# Designing a nanobody against a fungal DUF1687 protein

The target is a putative DUF1687 domain protein from Erysiphaceae, the powdery mildew fungi; the sequence may cover only one domain. The site spans a helix, neighboring strands and several loops.

Target sequence: MFRFHKTLDVITLFHKTNSSASRNVYNILKKASENASAASSGVSSSSDSSSFKKRDPFELEITEELPTRDQLRSILEYVREGPGIESVIINGAKNEDDAWKKMIANSDNLHRPLIVDWTRGRATSQTNESEILKMIGLQI

Starting nanobody: QVQLQESGGGLVQAGGSLRLSCVASGRIDSSDQMVWFRQAPGKERKFVAAIYGSSTRYAESVKGRFTISRDNAKNTVHLQMNSLKPEDTAVYYCHSLNLGTLVAYWGKGTQVTVSS

Backbone model:
């Protein structure tokens, strides 16, 4: 049912296969995961960009499933402590309870792609590569 | 369902030490990652340290000064903070994450104030 991995870091992409923006974000995250894994094995291509920082390996989970209520609570809490608000995750949401109701009523209310770094407590619906890499590429 | 309670915060002089504890009132085990975050006034909440099984990870700003540990028999996670600096002043939050289900819980936080 679920994988039992030893990794500390898990990043989930709530993906929409039919969206070119979501497919592009998938490619950005896949490359980032591969680069992180290569660096930990002693093979590195870290000279690709002067602004790109090395990070520890992470498990990349790709799913088209909706977050559970508990997961949504965490995602919204991550957003509130950062630069976002609930409506950037769930269309029209005014608070956590409203976000859950709207998402259940229409799954298209979930903004996808949605990237969640569970271990570092960050989430974004941004599709800009620089912003995505900044969120996931910094260890601090 | 898990409830998390932090303790051990307080006022300390720069260069001092504090030991934070986070007690879980519910099941946590080797499938649960435990994380410490901190939030300074007017700032985003930031990652401090994580533990999963025997694996640990630290923010660069705390490496060598802070140590995360867990006592599974007591359902407790600790953060030993040495060589404290004024910039370590923040509310420290405990966070549990089950890596199989991605279900997470938060504590209410404990204040740490480091005076110069």
């Amino acid at each position: 049912m679920f994988r039992f991995h030893k990794t500390l870091d898990v990043i989930t992409l709530f993906h929409k296969t039919n969206s070119s923006a979501s497919r592009n974000v998938y490619n950005i995250l896949k490359k980032a995961s591969e680069n992180a894994s290569a660096a930990s094995s002693g093979v590195s291509s870290s000279s690709d960009s002067s602004s790109f920082k090395k990070r520890d390996p992470f498990e990349l989970e790709i799913t088209e499933e909706l977050p559970t209520r508990d997961q949504l609570r965490s995602i919204l809490e991550y957003v509130r402590e950062g630069p976002g608000i609930e409506s950037v995750i769930i269309n029209g949401a005014k608070n956590e309870d409203d976000a859950w109701k709207k998402m259940i009523a229409n799954s298209d209310n979930l903004h996808r792609p949605l990237i969640v770094d569970w271990t570092r407590g960050r989430a974004t619906s941004q599709t800009n590569e620089s912003e995505i890499l900044k969120m996931i590429g910094l260890q601090i | 369902q898990v409830q998390l309670q932090e303790s051990g915060g307080g006022l300390v002089q720069a260069g001092g030490s504090l030991r934070l504890s986070c007690v879980a009132s519910g099941r946590i085990d080797s499938s649960d990652q435990m994380v410490w975050f901190r939030q300074a006034p007017g700032k985003e909440r930031k990652f401090v340290a994580a533990i999963y099984g025997s694996s640990t990870r630290y923010a660069e700003s705390v490496k060598g000064r802070f140590t995360i540990s867990r006592d599974n028999a007591k359902n407790t996670v600790h953060l030993q903070m040495n060589s404290l600096k004024p910039e370590d002043t923040a509310v420290y939050y405990c966070h549990s994450l089950n890596l199989g289900t991605l279900v997470a819980y938060w504590g209410k936080g404990t204040q740490v104030t480091v005076s110069s």

All structures and binding effects described here are computed predictions, not measurements. Residues are numbered sequentially along each chain, rather than by an antibody scheme. Each step mutates the parent, meaning the best nanobody so far.

At the start, the nanobody's CDR1 and CDR2 loops meet target Leu8, while CDR3 reaches target Trp118 and, with the framework, the helix running from Asp70 to Glu81.

## 1. What do threonine 56 to serine, histidine 95 to tyrosine and threonine 101 to tryptophan do?

Predicted binding is much weaker, so the parent stays. In CDR3, His95 hydrogen-bonds to target Tyr78 and the Thr101 backbone to target Gln71; Thr56 in CDR2 only grazes target Leu8. The variant has no reliable placement. Two larger rings may crowd the interface, though neither is tested alone.

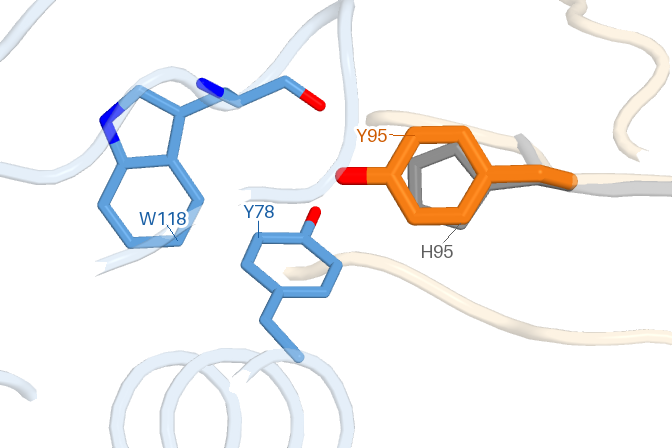
Histidine 95 to tyrosine, overlaid on the parent's pose near target Tyr78 and Trp118, with the old side chain gray, the new one orange and target residues blue. The close-ups each come from a single predicted structure, whose polar contacts are dashed; the text counts only contacts that most of the models share.

## 2. What about arginine 57 to asparagine, alanine 59 to proline and leucine 97 to glycine?

The trio is predicted to destabilize the complex severely. The parent's Arg57 forms salt bridges with target Asp9 and Asp56, Leu97 rests on target Trp118, and Ala59 has no steady contact. Removing both a charge and a hydrophobic side chain may explain why no convincing pose emerges.

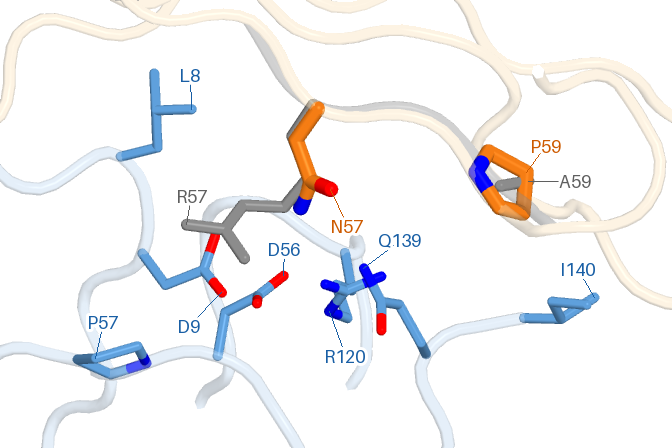
Arginine 57 to asparagine and alanine 59 to proline, overlaid on the parent's pose near target Asp9, Asp56 and Arg120.

## 3. How does serine 31 to asparagine fare?

Predicted binding is weaker. Neither side chain at this CDR1 position touches the target consistently, and nanobody His95 even gains packing on target Tyr78, so the contacts do not explain the loss.

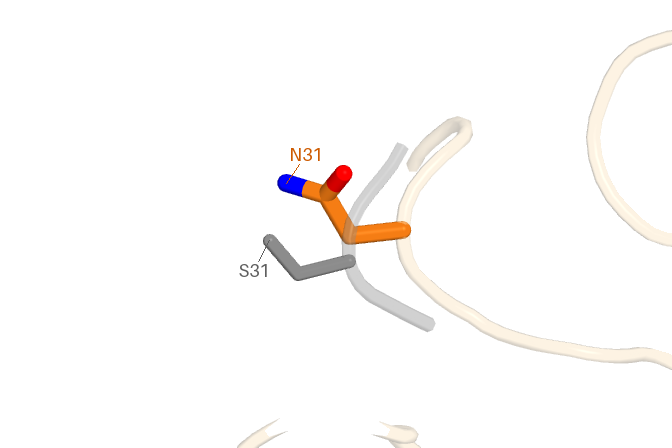
Serine 31 to asparagine, with no target residue close enough to draw.

## 4. What follows from glutamine 33 to lysine, serine 55 to threonine and leucine 102 to glycine?

The complex is predicted to be far less stable. In the parent, Gln33 hydrogen-bonds to target Thr119 and the Leu8 backbone, Ser55 touches Leu8, and Leu102 nestles against target Val10, Gln71 and Trp118. Glycine cannot fill that space, one plausible reason the variant's pose is uncertain.

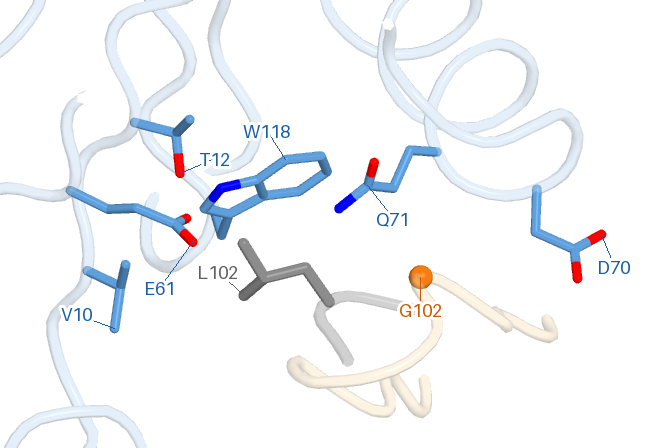
Leucine 102 to glycine near target Val10, Gln71 and Trp118.

## 5. What does leucine 102 to threonine do?

It weakens predicted binding and leaves no dependable pose. Threonine is shorter and more polar than leucine, which suggests that the patch formed by target Val10 and Trp118 needs a substantial hydrophobic partner.

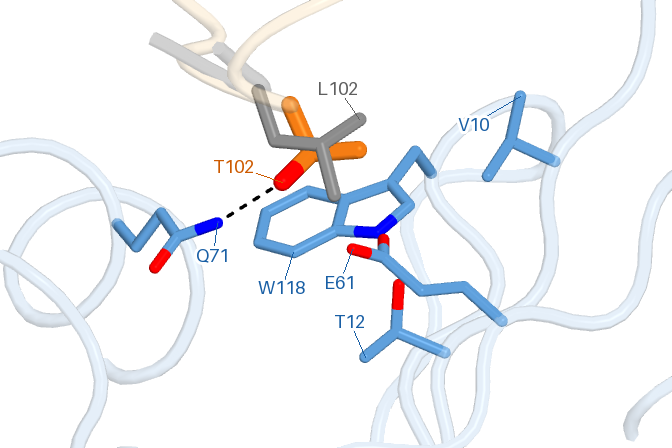
Leucine 102 to threonine near target Val10, Gln71 and Trp118.

## 6. How do leucine 97 to phenylalanine, leucine 99 to valine and glycine 100 to serine fare?

Predicted binding falls sharply. Of these CDR3 residues, only Leu97 packs firmly, against target Trp118; Leu99 brushes target Val10 and Glycine 100 has no steady partner. A rigid ring may fit poorly beside Trp118, but without a trustworthy pose the cause stays open.

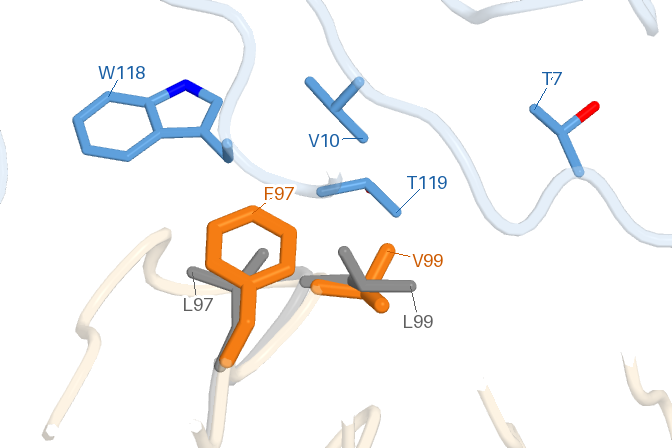
Leucine 97 to phenylalanine and leucine 99 to valine near target Val10 and Trp118.

## 7. What about glycine 100 to glutamate?

This mutation is predicted to destabilize the complex, and the variant's position on the target is unclear. There is no steady contact to lose, so perhaps CDR3 relies on glycine's backbone freedom.

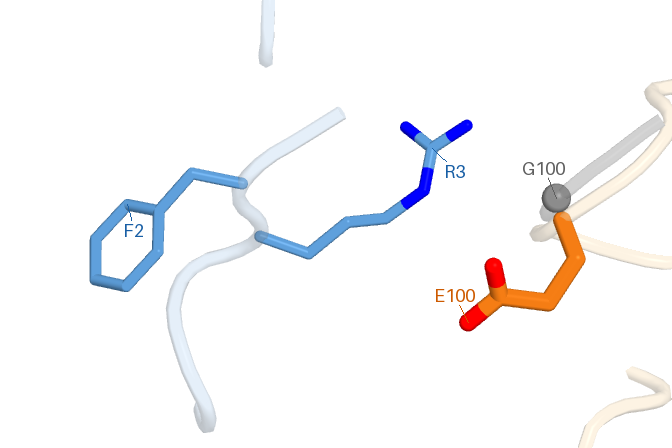
Glycine 100 to glutamate near target Phe2 and Arg3.

## 8. What do leucine 97 to isoleucine, leucine 99 to alanine and valine 103 to asparagine do?

Predicted binding is stronger, and this variant becomes the parent. Ile97 keeps the contact with target Trp118, while Ala99 grazes target Phe4 instead of Val10. Asn103 packs on target Asp70 as valine does, but adds a hydrogen bond to target Thr68; an amide plausibly suits this polar spot. Nanobody Tyr105 also gains a hydrogen bond to Asp70. The credit cannot be divided here.

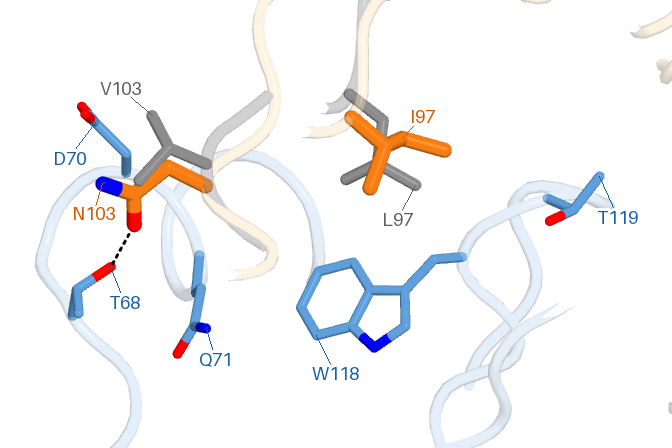
Valine 103 to asparagine and leucine 97 to isoleucine near target Thr68, Asp70 and Trp118.

## 9. What happens with arginine 57 to aspartate?

The charge reversal is predicted to stabilize the complex and is carried forward. This CDR2 position gives up salt bridges to target Asp9 and Asp56 and forms one with target Arg120, which lies uncomfortably near Arg57 in the starting design. That pairing, with new CDR2 packing on target His5 and Leu8, apparently outweighs having two negative charges close together at Asp56.

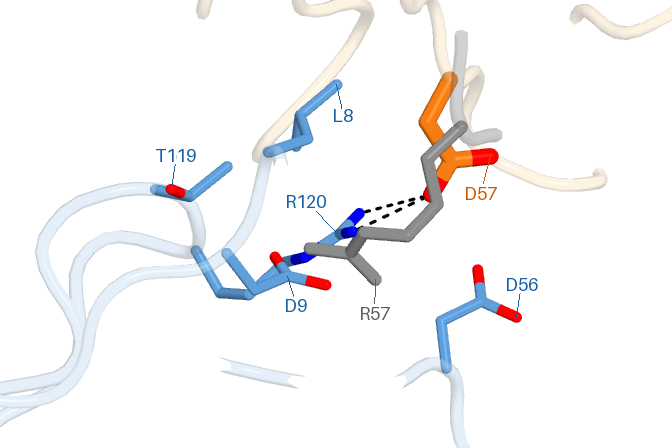
Arginine 57 to aspartate near target Asp9, Asp56 and Arg120.

## 10. What about aspartate 57 to serine, glycine 100 to asparagine and tyrosine 105 to aspartate?

Predicted binding is far weaker. Ser57 loses the salt bridge to target Arg120, and Asp105 loses tyrosine's hydrogen bond and packing with target Asp70, whose charge it may repel. Asn100 offers only a glancing touch on target Arg3.

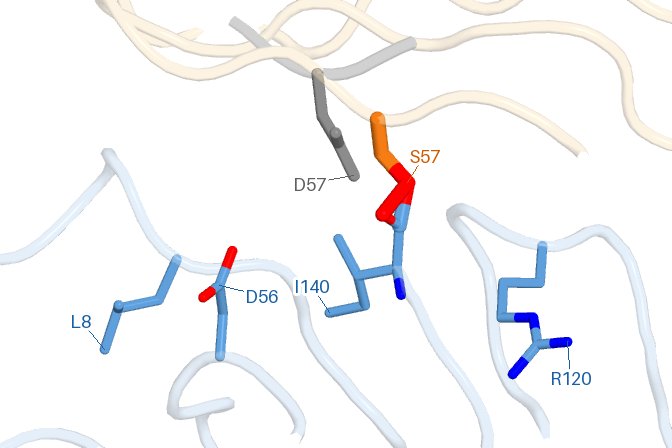
Aspartate 57 to serine near target Asp56 and Arg120.

## 11. How do tyrosine 52 to arginine, isoleucine 97 to leucine and alanine 99 to threonine fare?

Together they are predicted to destabilize the complex greatly. Arg52 trades tyrosine's contacts with target His5 for a hydrogen bond to the target Thr7 backbone and a salt bridge with target Glu59. Leu97 and Thr99 both reach target Val10, but nanobody Leu102 leaves it, and CDR3 loses hydrogen bonds to target Thr68 and Gln71. The new contacts seem to come at the cost of seating CDR3.

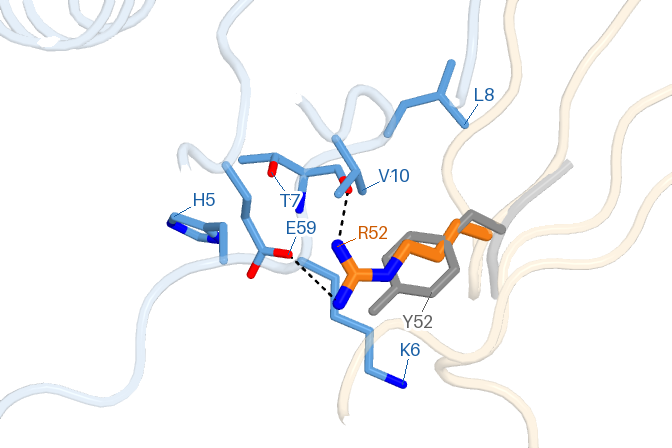
Tyrosine 52 to arginine near target His5, Thr7, Leu8 and Glu59.

## 12. What do tyrosine 52, asparagine 103 and tyrosine 105, each to phenylalanine, do?

Predicted binding drops steeply, with no credible pose. The three parent residues hydrogen-bond to the target's His5 backbone, Thr68 and Asp70, respectively. Phenylalanine's side chain can make none of these bonds, which may account for the drop.

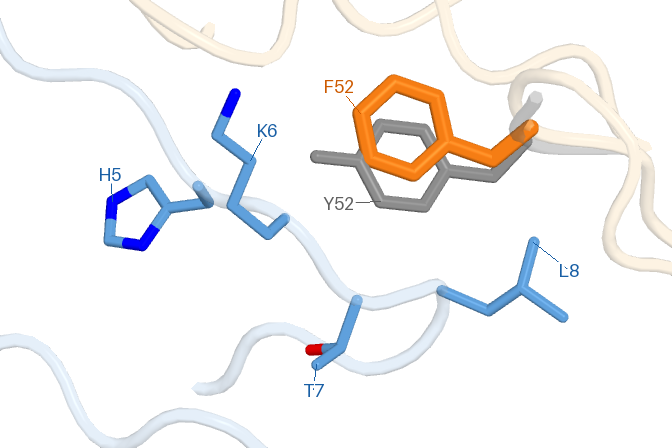
Tyrosine 52 to phenylalanine near target His5, Thr7 and Leu8.

## 13. What does isoleucine 97 to leucine do alone?

It makes predicted binding much weaker. Both isomers pack on target Trp118, but with leucine, nanobody Ala104 loses Trp118 and Ala50 loses target Leu8. Isoleucine's branch near the backbone may help position the surrounding residues.

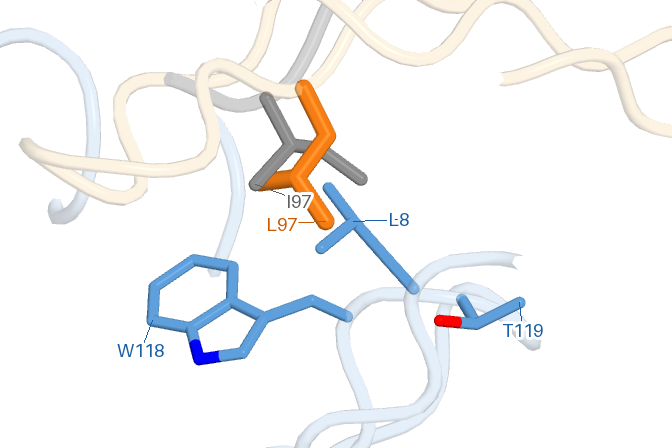
Isoleucine 97 to leucine near target Leu8, Trp118 and Thr119.

## 14. What about glutamine 33 to arginine, alanine 99 to glutamate and asparagine 103 to valine?

A large destabilization is predicted, and the pose is unresolved. Valine cannot keep Asn103's hydrogen bond to target Thr68. Long charged side chains may also fit badly where Gln33 meets target Leu8 and Thr119 and where Ala99 skims target His5.

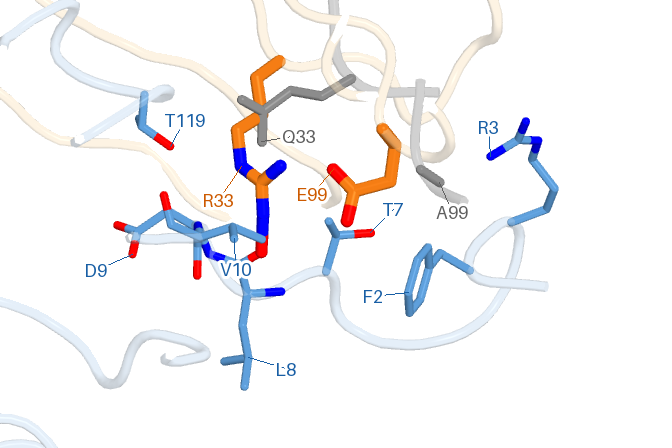
Glutamine 33 to arginine and alanine 99 to glutamate near target Arg3, Leu8 and Thr119.

## 15. How do serine 31 to threonine, isoleucine 97 to leucine and alanine 99 to isoleucine fare?

Predicted binding is weaker. Thr31 stays clear of the target, Leu97 keeps target Trp118, and Ile99 adds packing on target Leu8 and Val10. However, nanobody Ala50 loses Leu8 and Tyr52 loses target His5. Given step 13, Leu97 alone could explain the decline.

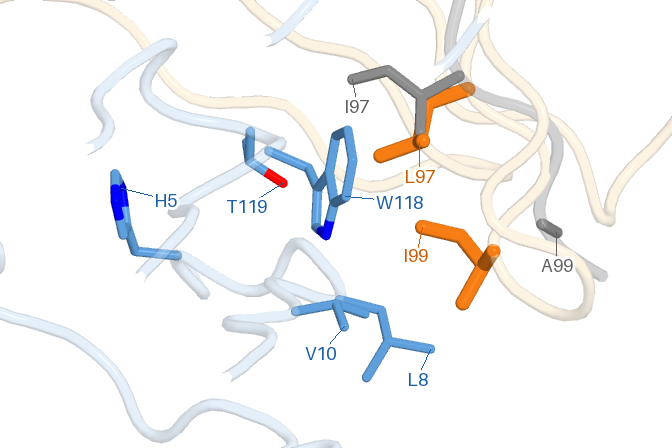
Alanine 99 to isoleucine and isoleucine 97 to leucine near target Leu8, Val10 and Trp118.

## 16. What happens with alanine 50 to valine?

The complex is predicted to lose much of its stability. This CDR2 position shifts from target Leu8 to Thr119, while nanobody Gln33 stops packing on Thr119 and Tyr52 on target Thr7. The space appears too tight for two extra methyl groups.

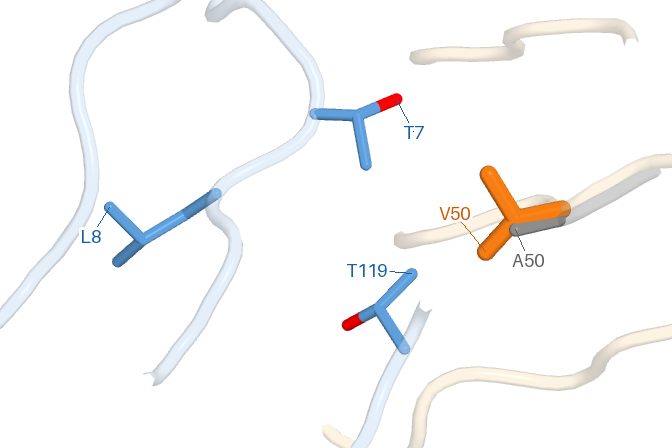
Alanine 50 to valine near target Thr7, Leu8 and Thr119.

## 17. What do serine 31 to asparagine, glutamine 33 to threonine and tyrosine 52 to serine do?

Predicted binding is stronger, and all three are kept. Asn31 has no steady contact, Thr33 gives up glutamine's hydrogen bonds and only brushes target Leu8 and Thr119, and Ser52 retains Leu8 but releases target His5 and Thr7. These losses do not explain the gain, although smaller side chains might let the nanobody settle more comfortably.

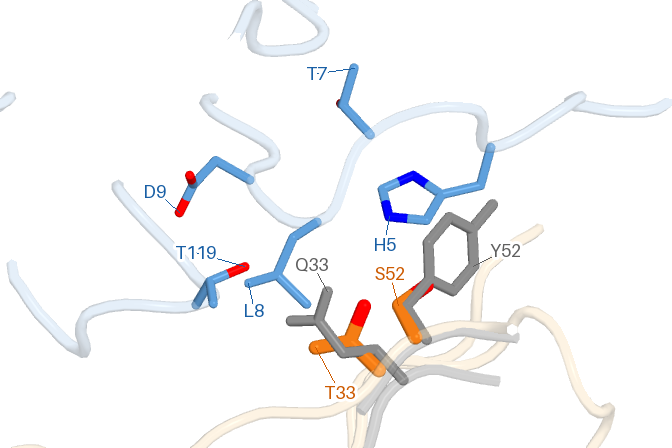
Tyrosine 52 to serine and glutamine 33 to threonine near target His5, Leu8 and Thr119.

## What does this target want from a binder?

The best design comes from step 17, with a confidently modelled interface and far stronger predicted binding than the start. It carries Asn31, Thr33, Ser52, Asp57, Ile97, Ala99 and Asn103.

Final nanobody: QVQLQESGGGLVQAGGSLRLSCVASGRIDSNDTMVWFRQAPGKERKFVAAISGSSTDYAESVKGRFTISRDNAKNTVHLQMNSLKPEDTAVYYCHSINAGTLNAYWGKGTQVTVSS

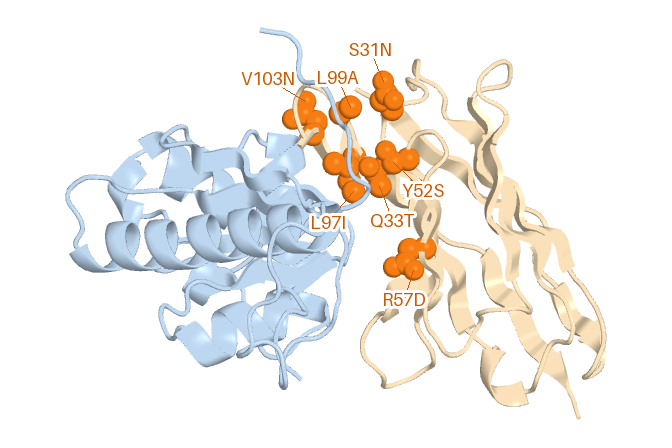
The final complex, with the target pale blue, the nanobody pale orange and side chains that differ from the start as orange spheres.

The predictions favor hydrophobic residues of the right shape against target Trp118 and Val10: isoleucine at nanobody position 97 and leucine at 102. They favor aspartate at 57 facing target Arg120, and a small alanine at 50 beside target Leu8. Small residues at 33, 52 and 99, and hydrogen-bonding Asn103 and Tyr105 by target Thr68 and Asp70, also belong to the best design, though their support comes from combined mutations. Along the target's helix, nanobody His95 and Trp106 hold Tyr78, Arg45 pairs with Glu77, and Gln39 hydrogen-bonds to Glu81.

The predictions argue against valine at 50, leucine at 97, a smaller residue at 102 and replacing Gly100.